# Editing a minibinder against a Panagrolaimus DB domain protein

The target is a Panagrolaimus protein containing DB, a domain of unknown function.

Target sequence: MNSKDQQPESSPPPNSTIIKIGTNKPNEYYTDEDFVDAMNYASNKFQVCCNRTYVSEVCLNSVCRYGLDVDYMRSALVTKCDMENILQFEGFILCSKQNMDNYNCCRSFGISHECCFEYMSKHVRNEPIRNPDKFFSQCLDVLKAISYCPILHF

Starting binder: MEKFTREQALEFFEEAFELQLDYISEKVEQLKNGELSDEEIEEAAEVFAEIFKELPPILKLIIRAYRKQ

Co-folded model of the target and the binder:
């Protein structure tokens, strides 16, 4: 069976991808606007998700967006978000992943297995997001993957 | 929330691509030196596949950006 998932996917487009980065369109003349549209679409989904969690309005307006500079995100998470509040931390991490598996993309940035597994793998329902202290002390480089990897699924 | 500009998107993807090139180079060097276990080799193959799936359109964007005025 070649990719069995491809044939069943001939039905209507699945759940969200209006613009897909990395789609090979022969002679489609892939444009810079496709990248921008994908980033904006994905970021809107991220922000809507954060708004439905315990992430505060000031926090979500600052960090629930892809494509952000890592140094900016780090500063905003400390100064504009209450990430010691486990519910806000969990909301931020879950919303960034969009119920998708970003482990391999995370690893492609040279980020450790432990950090990518903990924060970028697909979250299993009812499994808590753990270790905000570990995130900020050992896994902060994950922010680059958070900012980039989920875009690829849209 | 403000929309991303074309320049922001290009710079962002160029930075990501540079990190991914570093990953590839590191794993090739480790493989040549016999420093990867069988499990690590299998993971590297999956990560390479992820990188290469997205590579052609990203490279095309970067090349076009450098050739424009």
């Amino acid at each position: 069976m070649n990719s069995k998932d491809q044939q069943p996917e001939s039905s209507p487009p699945p759940n969200s991808t209006i613009i897909k980065i990395g789609t090979n369109k022969p002679n489609e003349y892939y444009t810079d606007e496709d990248f921008v549209d994908a980033m904006n679409y994905a970021s809107n989904k991220f922000q809507v998700c954060c708004n439905r969690t315990y992430v505060s309005e000031v926090c979500l307006n600052s960090v629930c967006r892809y494509g952000l500079d890592v140094d900016y995100m780090r500063s905003a998470l400390v100064t504009k978000c209450d990430m010691e509040n486990i519910l806000q931390f969990e909301g931020f991490i879950l919303c960034s992943k969009q119920n998708m598996d970003n482990y391999n993309c995370c690893r492609s940035f040279g980020i450790s297995h432990e950090c990518c597994f903990e924060y970028m793998s697909k979250h299993v329902r009812n499994e808590p997001i753990r270790n905000p202290d570990k995130f900020f002390s050992q896994c902060l480089d994950v922010l680059k993957a958070i900012s980039y990897c989920p875009i690829l699924h849209f | 929330m403000e929309k991303f500009t074309r320049e922001q998107a290009l710079e962002f993807f160029e930075e990501a691509f540079e990190l991914q090139l570093d990953y590839i180079s590191e794993k090739v060097e480790q493989l040549k030196n016999g420093e990867l276990s069988d499990e690590e080799i299998e993971e590297a193959a999956e990560v390479f596949a992820e990188i290469f799936k997205e590579l052609p359109p990203i490279l095309k964007l970067i090349i076009r950006a450098y050739r424009k005025q």

All structures and binding changes here are computed from modelled interfaces, and none is measured.

## Helix contacts near the target's R107, N104 and D32

The binder's Y23, in helix 1, rests against the target's R107 and S108. What does removing its hydroxyl with Y23→F do?

Prediction: The variant ranks lower than the starting design. Phenylalanine touches the same residues, so the contacts do not explain the loss.

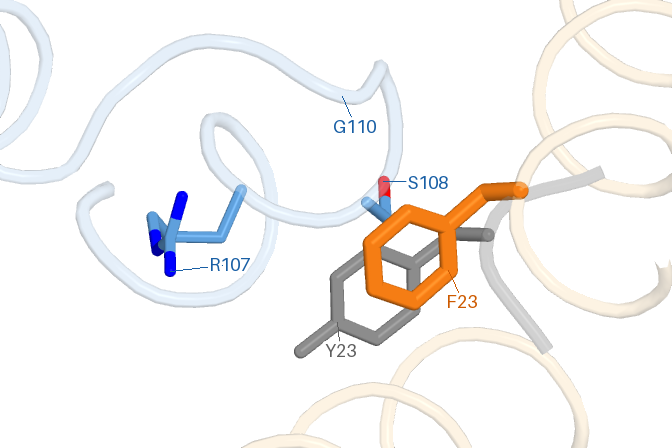
Y23→F near the target's R107, S108 and G110, with the old side chain gray, the new one orange and target residues blue. Here and below, any dashes link polar atoms that lie close in one sampled model; the text counts only contacts that most of the models share.

In binder helix 2, E46 only grazes the target's N104. How does the hydrophobic replacement E46→L fare?

Prediction: The rank is about the same, and E46 stays. Leucine is just as remote from N104, suggesting that this position adds little to the interface.

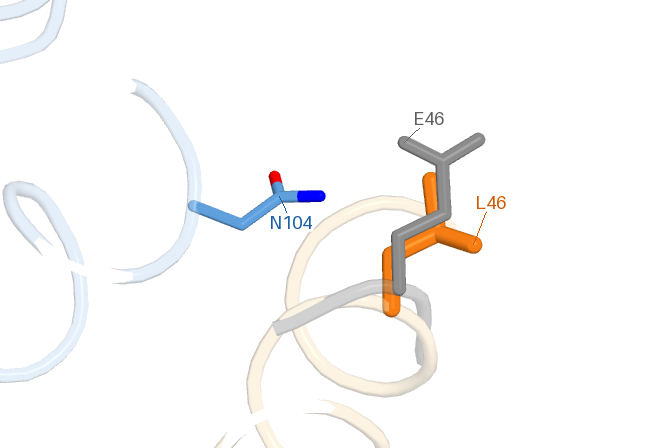
E46→L near the target's N104.

Farther along helix 2, L61 lies against the target's D32 and F35. What happens with L61→F?

Prediction: The edit is predicted to boost binding, and this becomes the best design so far. The partners are unchanged, but a broad aromatic ring may cover the target's F35 more fully than leucine does.

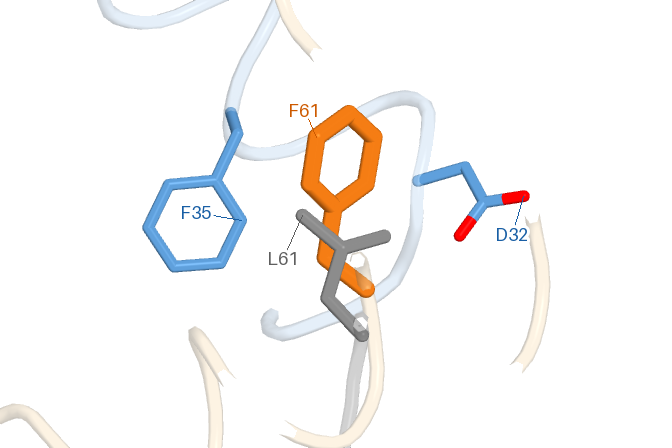
L61→F beside the target's D32 and F35.

## The faces of the two binder helices

The binder's F13 nestles against the target's F35, M39 and Y148. Its E43 touches the target's Y103 and R107, with a hydrogen bond to the first and a salt bridge to the second. What comes of F13→K + E43→K?

Prediction: The pair is computed to be unfavorable. K13 forms a salt bridge with the target's D32 and still touches F35, but leaves M39 and Y148, while K43 finds no lasting partner. Lost hydrophobic contact and a positive charge near R107 could both contribute.

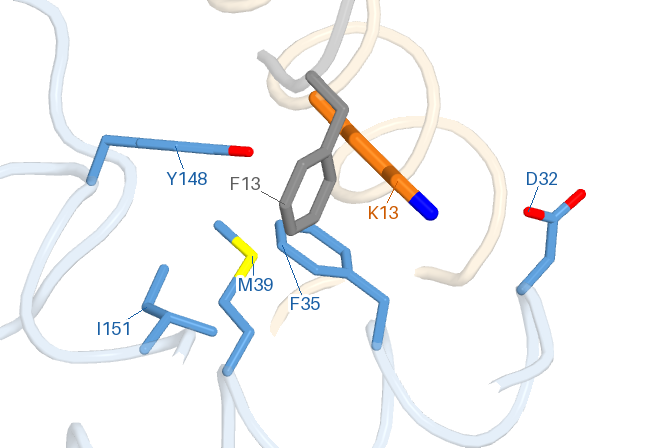
F13→K, with the target's D32, F35, M39, Y148 and I151.

What if only the binder's F13 changes, with F13→G removing the side chain that meets the target's F35, M39 and Y148?

Prediction: The variant ranks far lower. Glycine hardly reaches F35, and the new contacts made by other binder residues do not compensate. The ring probably fills a central hydrophobic site, and glycine may also loosen the helix.

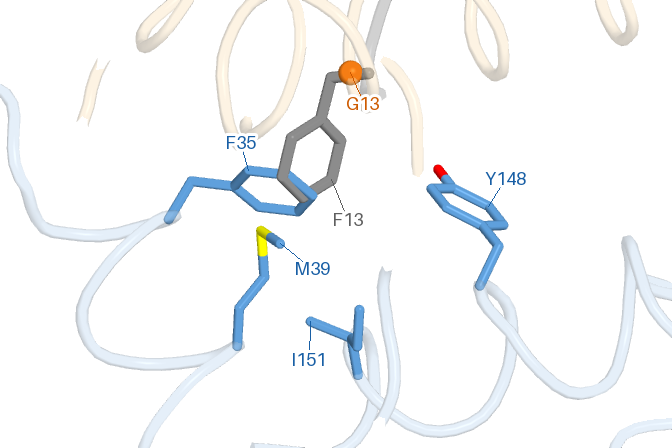
F13→G among the target's F35, M39, Y148 and I151.

The binder's E43 bonds to both Y103 and R107 on the target. How does E43→D, with the same charge on a shorter side chain, compare?

Prediction: It is inferior by the score. Aspartate keeps the salt bridge to R107 but loses Y103, including the hydrogen bond. Glutamate's length apparently matters as well as its charge.

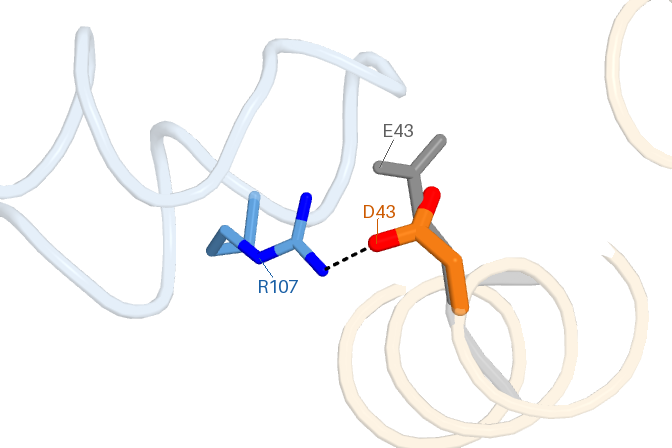
E43→D near the target's R107, with the old binder laid onto the new pose.

In helix 1, L19 leans on the target's F109 and K144, and in helix 2, E50 touches the target's N104. What is the effect of L19→F + E50→V?

Prediction: The rank hardly moves, and neither edit is kept. F19 has the same partners as leucine and V50 adds the target's C105, while the binder's E43 loses some contact with Y103. The added hydrophobicity seems to bring no net benefit.

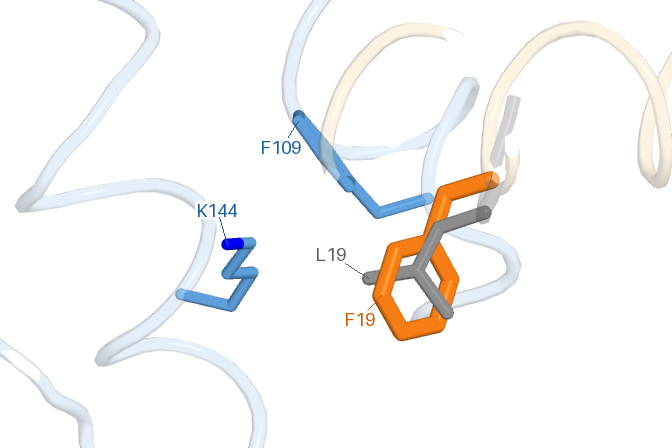
L19→F beside the target's F109 and K144.

## The binder's N-terminal loop and helix 1

The loop residue F4 touches the target's M39, N40, R65, Y66 and G67, and makes a backbone hydrogen bond to N40. The binder's A9 just brushes the target's V36 and M39. Where does F4→T + A9→Q land?

Prediction: It ranks about level with the best design so far and is not carried forward. The binder shifts position, T4 holds no consistent contact and Q9 only skims V36. The binder's F12 gains a backbone hydrogen bond to the target's K144. The shift may offset the lost loop contacts, so the tie says little about either edit alone.

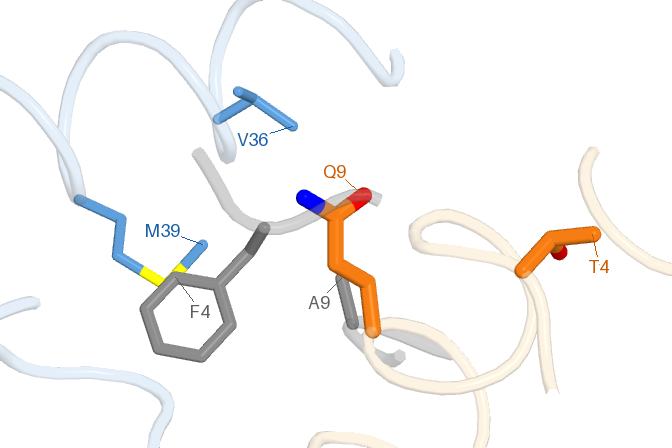
F4→T + A9→Q near the target's V36 and M39, with the old binder laid onto the new pose.

With the binder's F4 lying against the target's M39, N40 and R65 to G67, what does adding a hydroxyl through F4→Y do?

Prediction: This is a predicted gain, and Y4 joins F61 in the best design so far. Tyrosine keeps the old contacts and adds hydrogen bonds to R65 and the backbone of Y66. It probably suits a site where polar groups border the surface covered by the ring.

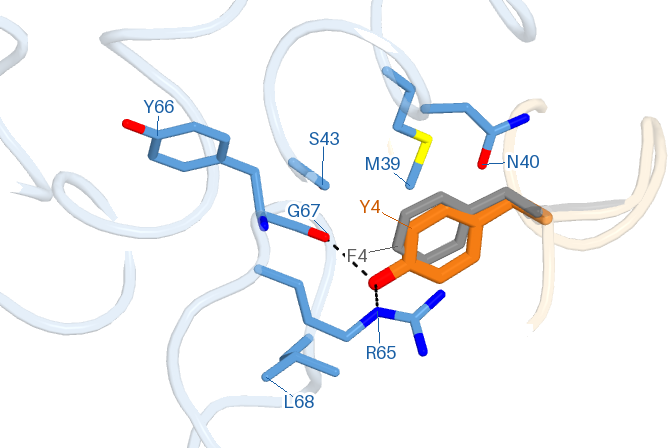
F4→Y beside the target's M39, N40, S43 and R65 to L68.

The binder's E15 forms a salt bridge with the target's K144. What follows when E15→N removes the charge?

Prediction: The rank is essentially unchanged, so E15 remains. Asparagine instead touches and hydrogen bonds to the target's Y148, while the binder's Y4 trades its bond with R65 for one with the target's S43. The salt bridge appears replaceable.

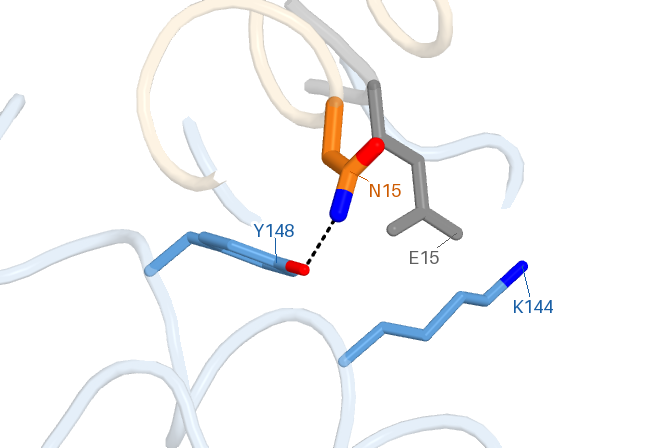
E15→N with the target's K144 and Y148.

## Around the target's F35, Y148 and L152

The binder's F61 covers the target's D32 and F35. How does a small polar residue fare there, in F61→N?

Prediction: The result is a large predicted loss. Asparagine touches the target's Y30 and F35 but leaves D32. With phenylalanine ranking above leucine and asparagine far below phenylalanine, this site seems to reward a broad nonpolar surface.

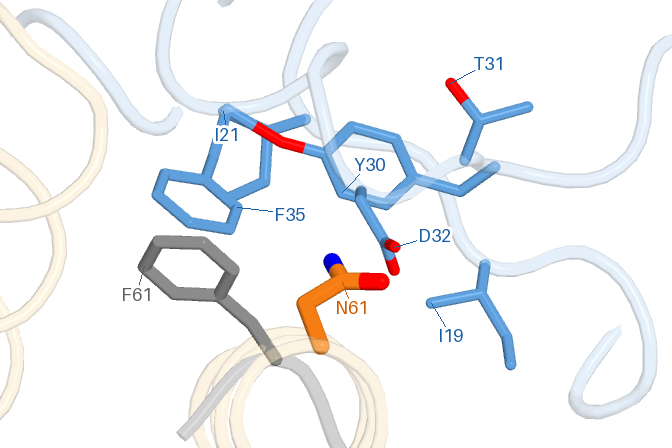
F61→N near the target's Y30, T31, D32 and F35.

In helix 1, Q20 touches the target's S108 and F109 and hydrogen bonds to S108. What does Q20→Y bring?

Prediction: The edit is predicted to diminish binding. Tyrosine reaches the target's Y148 and hydrogen bonds to it, but the bond to S108 disappears, and the binder's A16 loses contact with F109. A bulky ring may fit this spot less well than flexible glutamine.

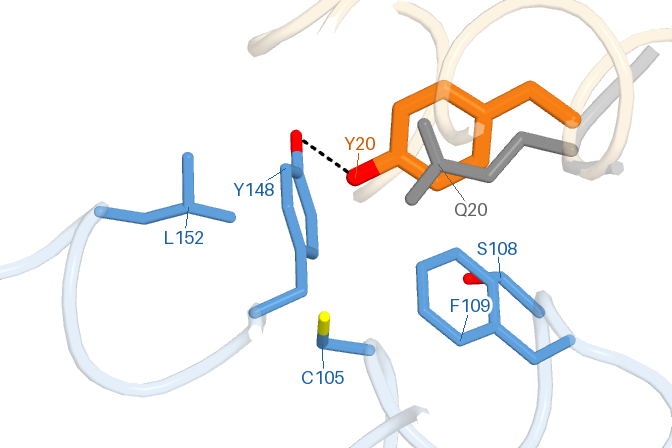
Q20→Y among the target's C105, S108, F109, Y148 and L152.

In helix 2, E54 touches the target's L152, and P57 meets the target's Y30 and F35. How does E54→Y + P57→I rank?

Prediction: The variant is superior by the score and becomes the best design so far, carrying both edits. The partners stay the same. Tyrosine may suit the nonpolar L152 better than a charged residue does, and isoleucine may improve the fit or steady the helix, but the credit cannot be divided.

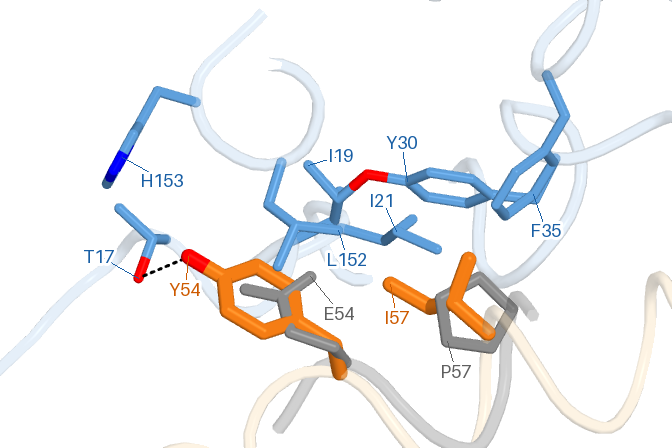
E54→Y + P57→I near the target's I19, I21, Y30, F35, L152 and H153.

Next door in the binder, I58 sits against the target's F35. What happens when I58→M swaps it for a longer, unbranched side chain?

Prediction: The variant ranks lower. Methionine makes only glancing contact with F35 and the target's Y148, so compact isoleucine probably fits more snugly.

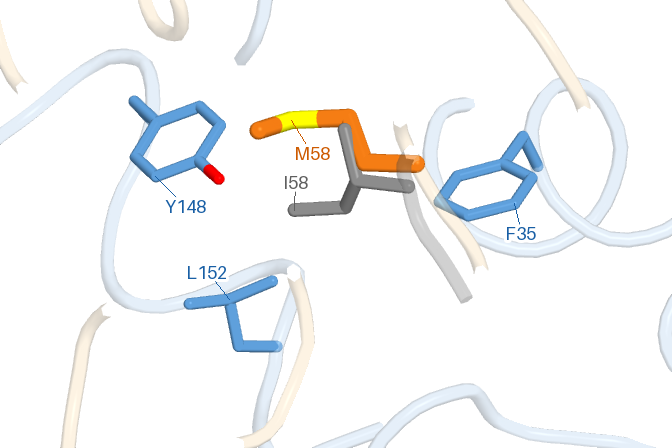
I58→M with the target's F35, Y148 and L152.

What about I58→Y, which replaces the same isoleucine beside the target's F35 with an aromatic ring?

Prediction: The edit is computed to be unfavorable. Tyrosine keeps F35, adds the target's Y148 and L152, and hydrogen bonds to Y148. Elsewhere, however, the binder's R6 loses its salt bridge to the target's D32. The ring may disturb how the helices sit, so extra local contacts need not mean a predicted gain.

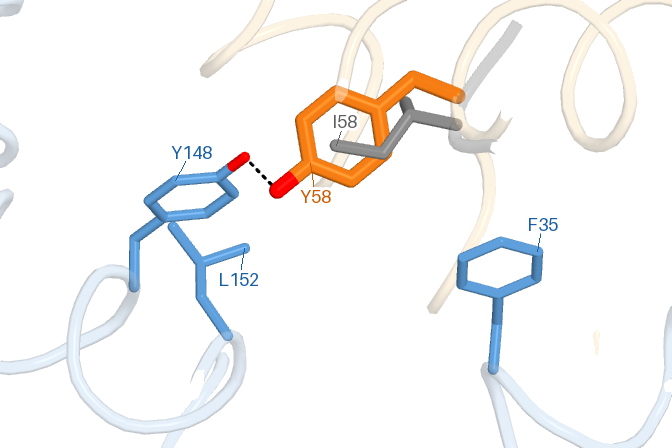
I58→Y with the target's F35, Y148 and L152.

## Loop and helix contacts across the interface

The binder's Y4 hydrogen bonds to the target's R65 and the backbone of Y66, while its I58 rests on the target's F35. How do Y4→F + I58→M fare together?

Prediction: The combination is inferior by the score. F4 keeps the ring contacts but loses those hydrogen bonds, and M58 trades F35 for the target's Y148. This agrees with the earlier single edits, which favor tyrosine at 4 and isoleucine at 58.

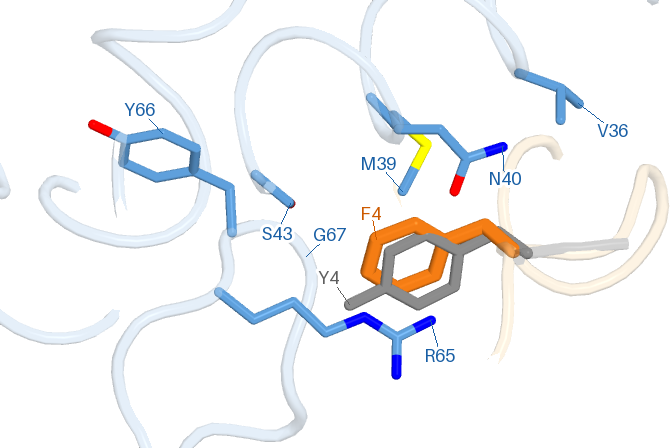
Y4→F beside the target's M39, N40, S43, R65, Y66 and G67.

In helix 2, K60 touches the target's N27. What does K60→R, which keeps the positive charge, do?

Prediction: The two designs rank about equally, and K60 stays. Arginine hydrogen bonds to N27, but such a bond may add little if water can serve the same groups.

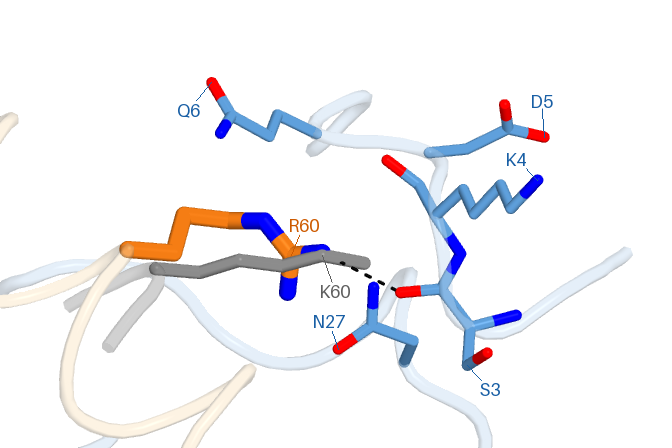
K60→R near the target's N27 and S3 to Q6.

Back in helix 1, E15 pairs with the target's K144. How does shortening it through E15→D turn out?

Prediction: There is no clear change in rank, and the edit is not kept. Aspartate scarcely reaches K144, while the binder's R64 gains a salt bridge to the target's D32. As with asparagine, the bridge to K144 seems dispensable, though new contacts may compensate.

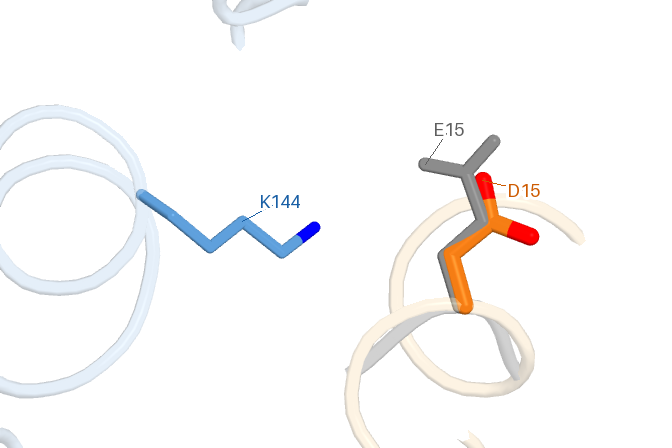
E15→D near the target's K144, with the old binder laid onto the new pose.

The binder's Q20 lies against the target's S108 and F109, hydrogen bonded to S108. What is the effect of Q20→W?

Prediction: The edit brings a predicted loss. Tryptophan keeps a hydrogen bond to S108 and also reaches the target's L152, but the distant binder residue Y4 exchanges several contacts with the target's R65 to G67 for contacts with S43. Since tyrosine also ranks lower here, bulk is a likelier common cause than loss of the S108 bond.

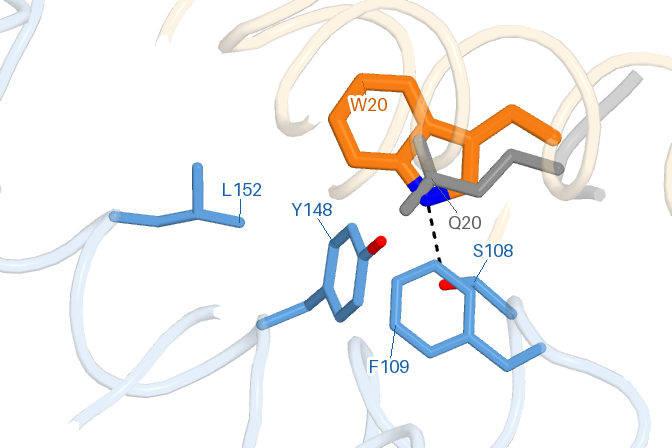
Q20→W among the target's S108, F109, Y148 and L152.

## The interface as a whole

The best design overall carries F4→Y + E54→Y + P57→I + L61→F. It ranks far higher than the starting design, and its interface is predicted with confidence.

Final binder: MEKYTREQALEFFEEAFELQLDYISEKVEQLKNGELSDEEIEEAAEVFAEIFKYLPIILKFIIRAYRKQ

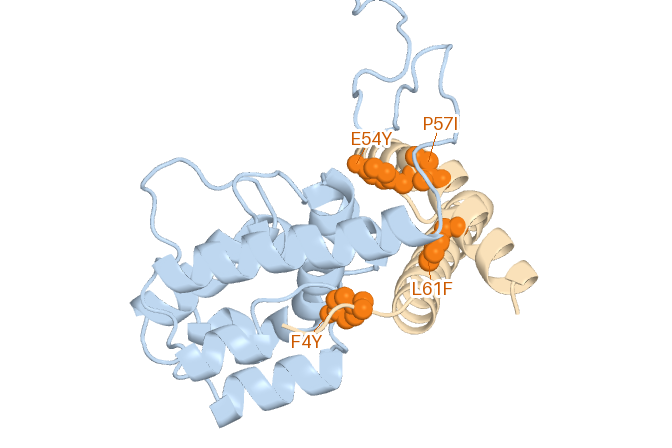
The whole final complex, with the target pale blue, the binder pale orange and the side chains that differ from the start as orange spheres.

The predictions favor covering the hydrophobic surface around the target's F35, M39 and Y148 with side chains of the right shape. Phenylalanine at binder positions 13 and 61 matters most, since glycine at 13 and asparagine at 61 each bring a large predicted loss. Position 58 prefers isoleucine to methionine or tyrosine. The binder's Y54 and I57 are favored as a pair, against the target's L152, Y30 and F35. The binder's F12 also lies against M39 and Y148, though no variant tests it.

Around that center, the predictions favor polar groups that reach their partners. These are the binder's Y4 for the target's R65 and Y66 backbone, E43 for the target's Y103 and R107, and Q20 for the target's S108. Tyrosine also ranks above phenylalanine at binder position 23, for reasons the contacts do not reveal. Binder positions 15, 46 and 60 tolerate the edits tried, as do 19 and 50 when changed together.

By these predictions, a design should avoid stripping the central rings, shortening the binder's E43 or placing large aromatic side chains at binder positions 20 and 58, even when they add contacts.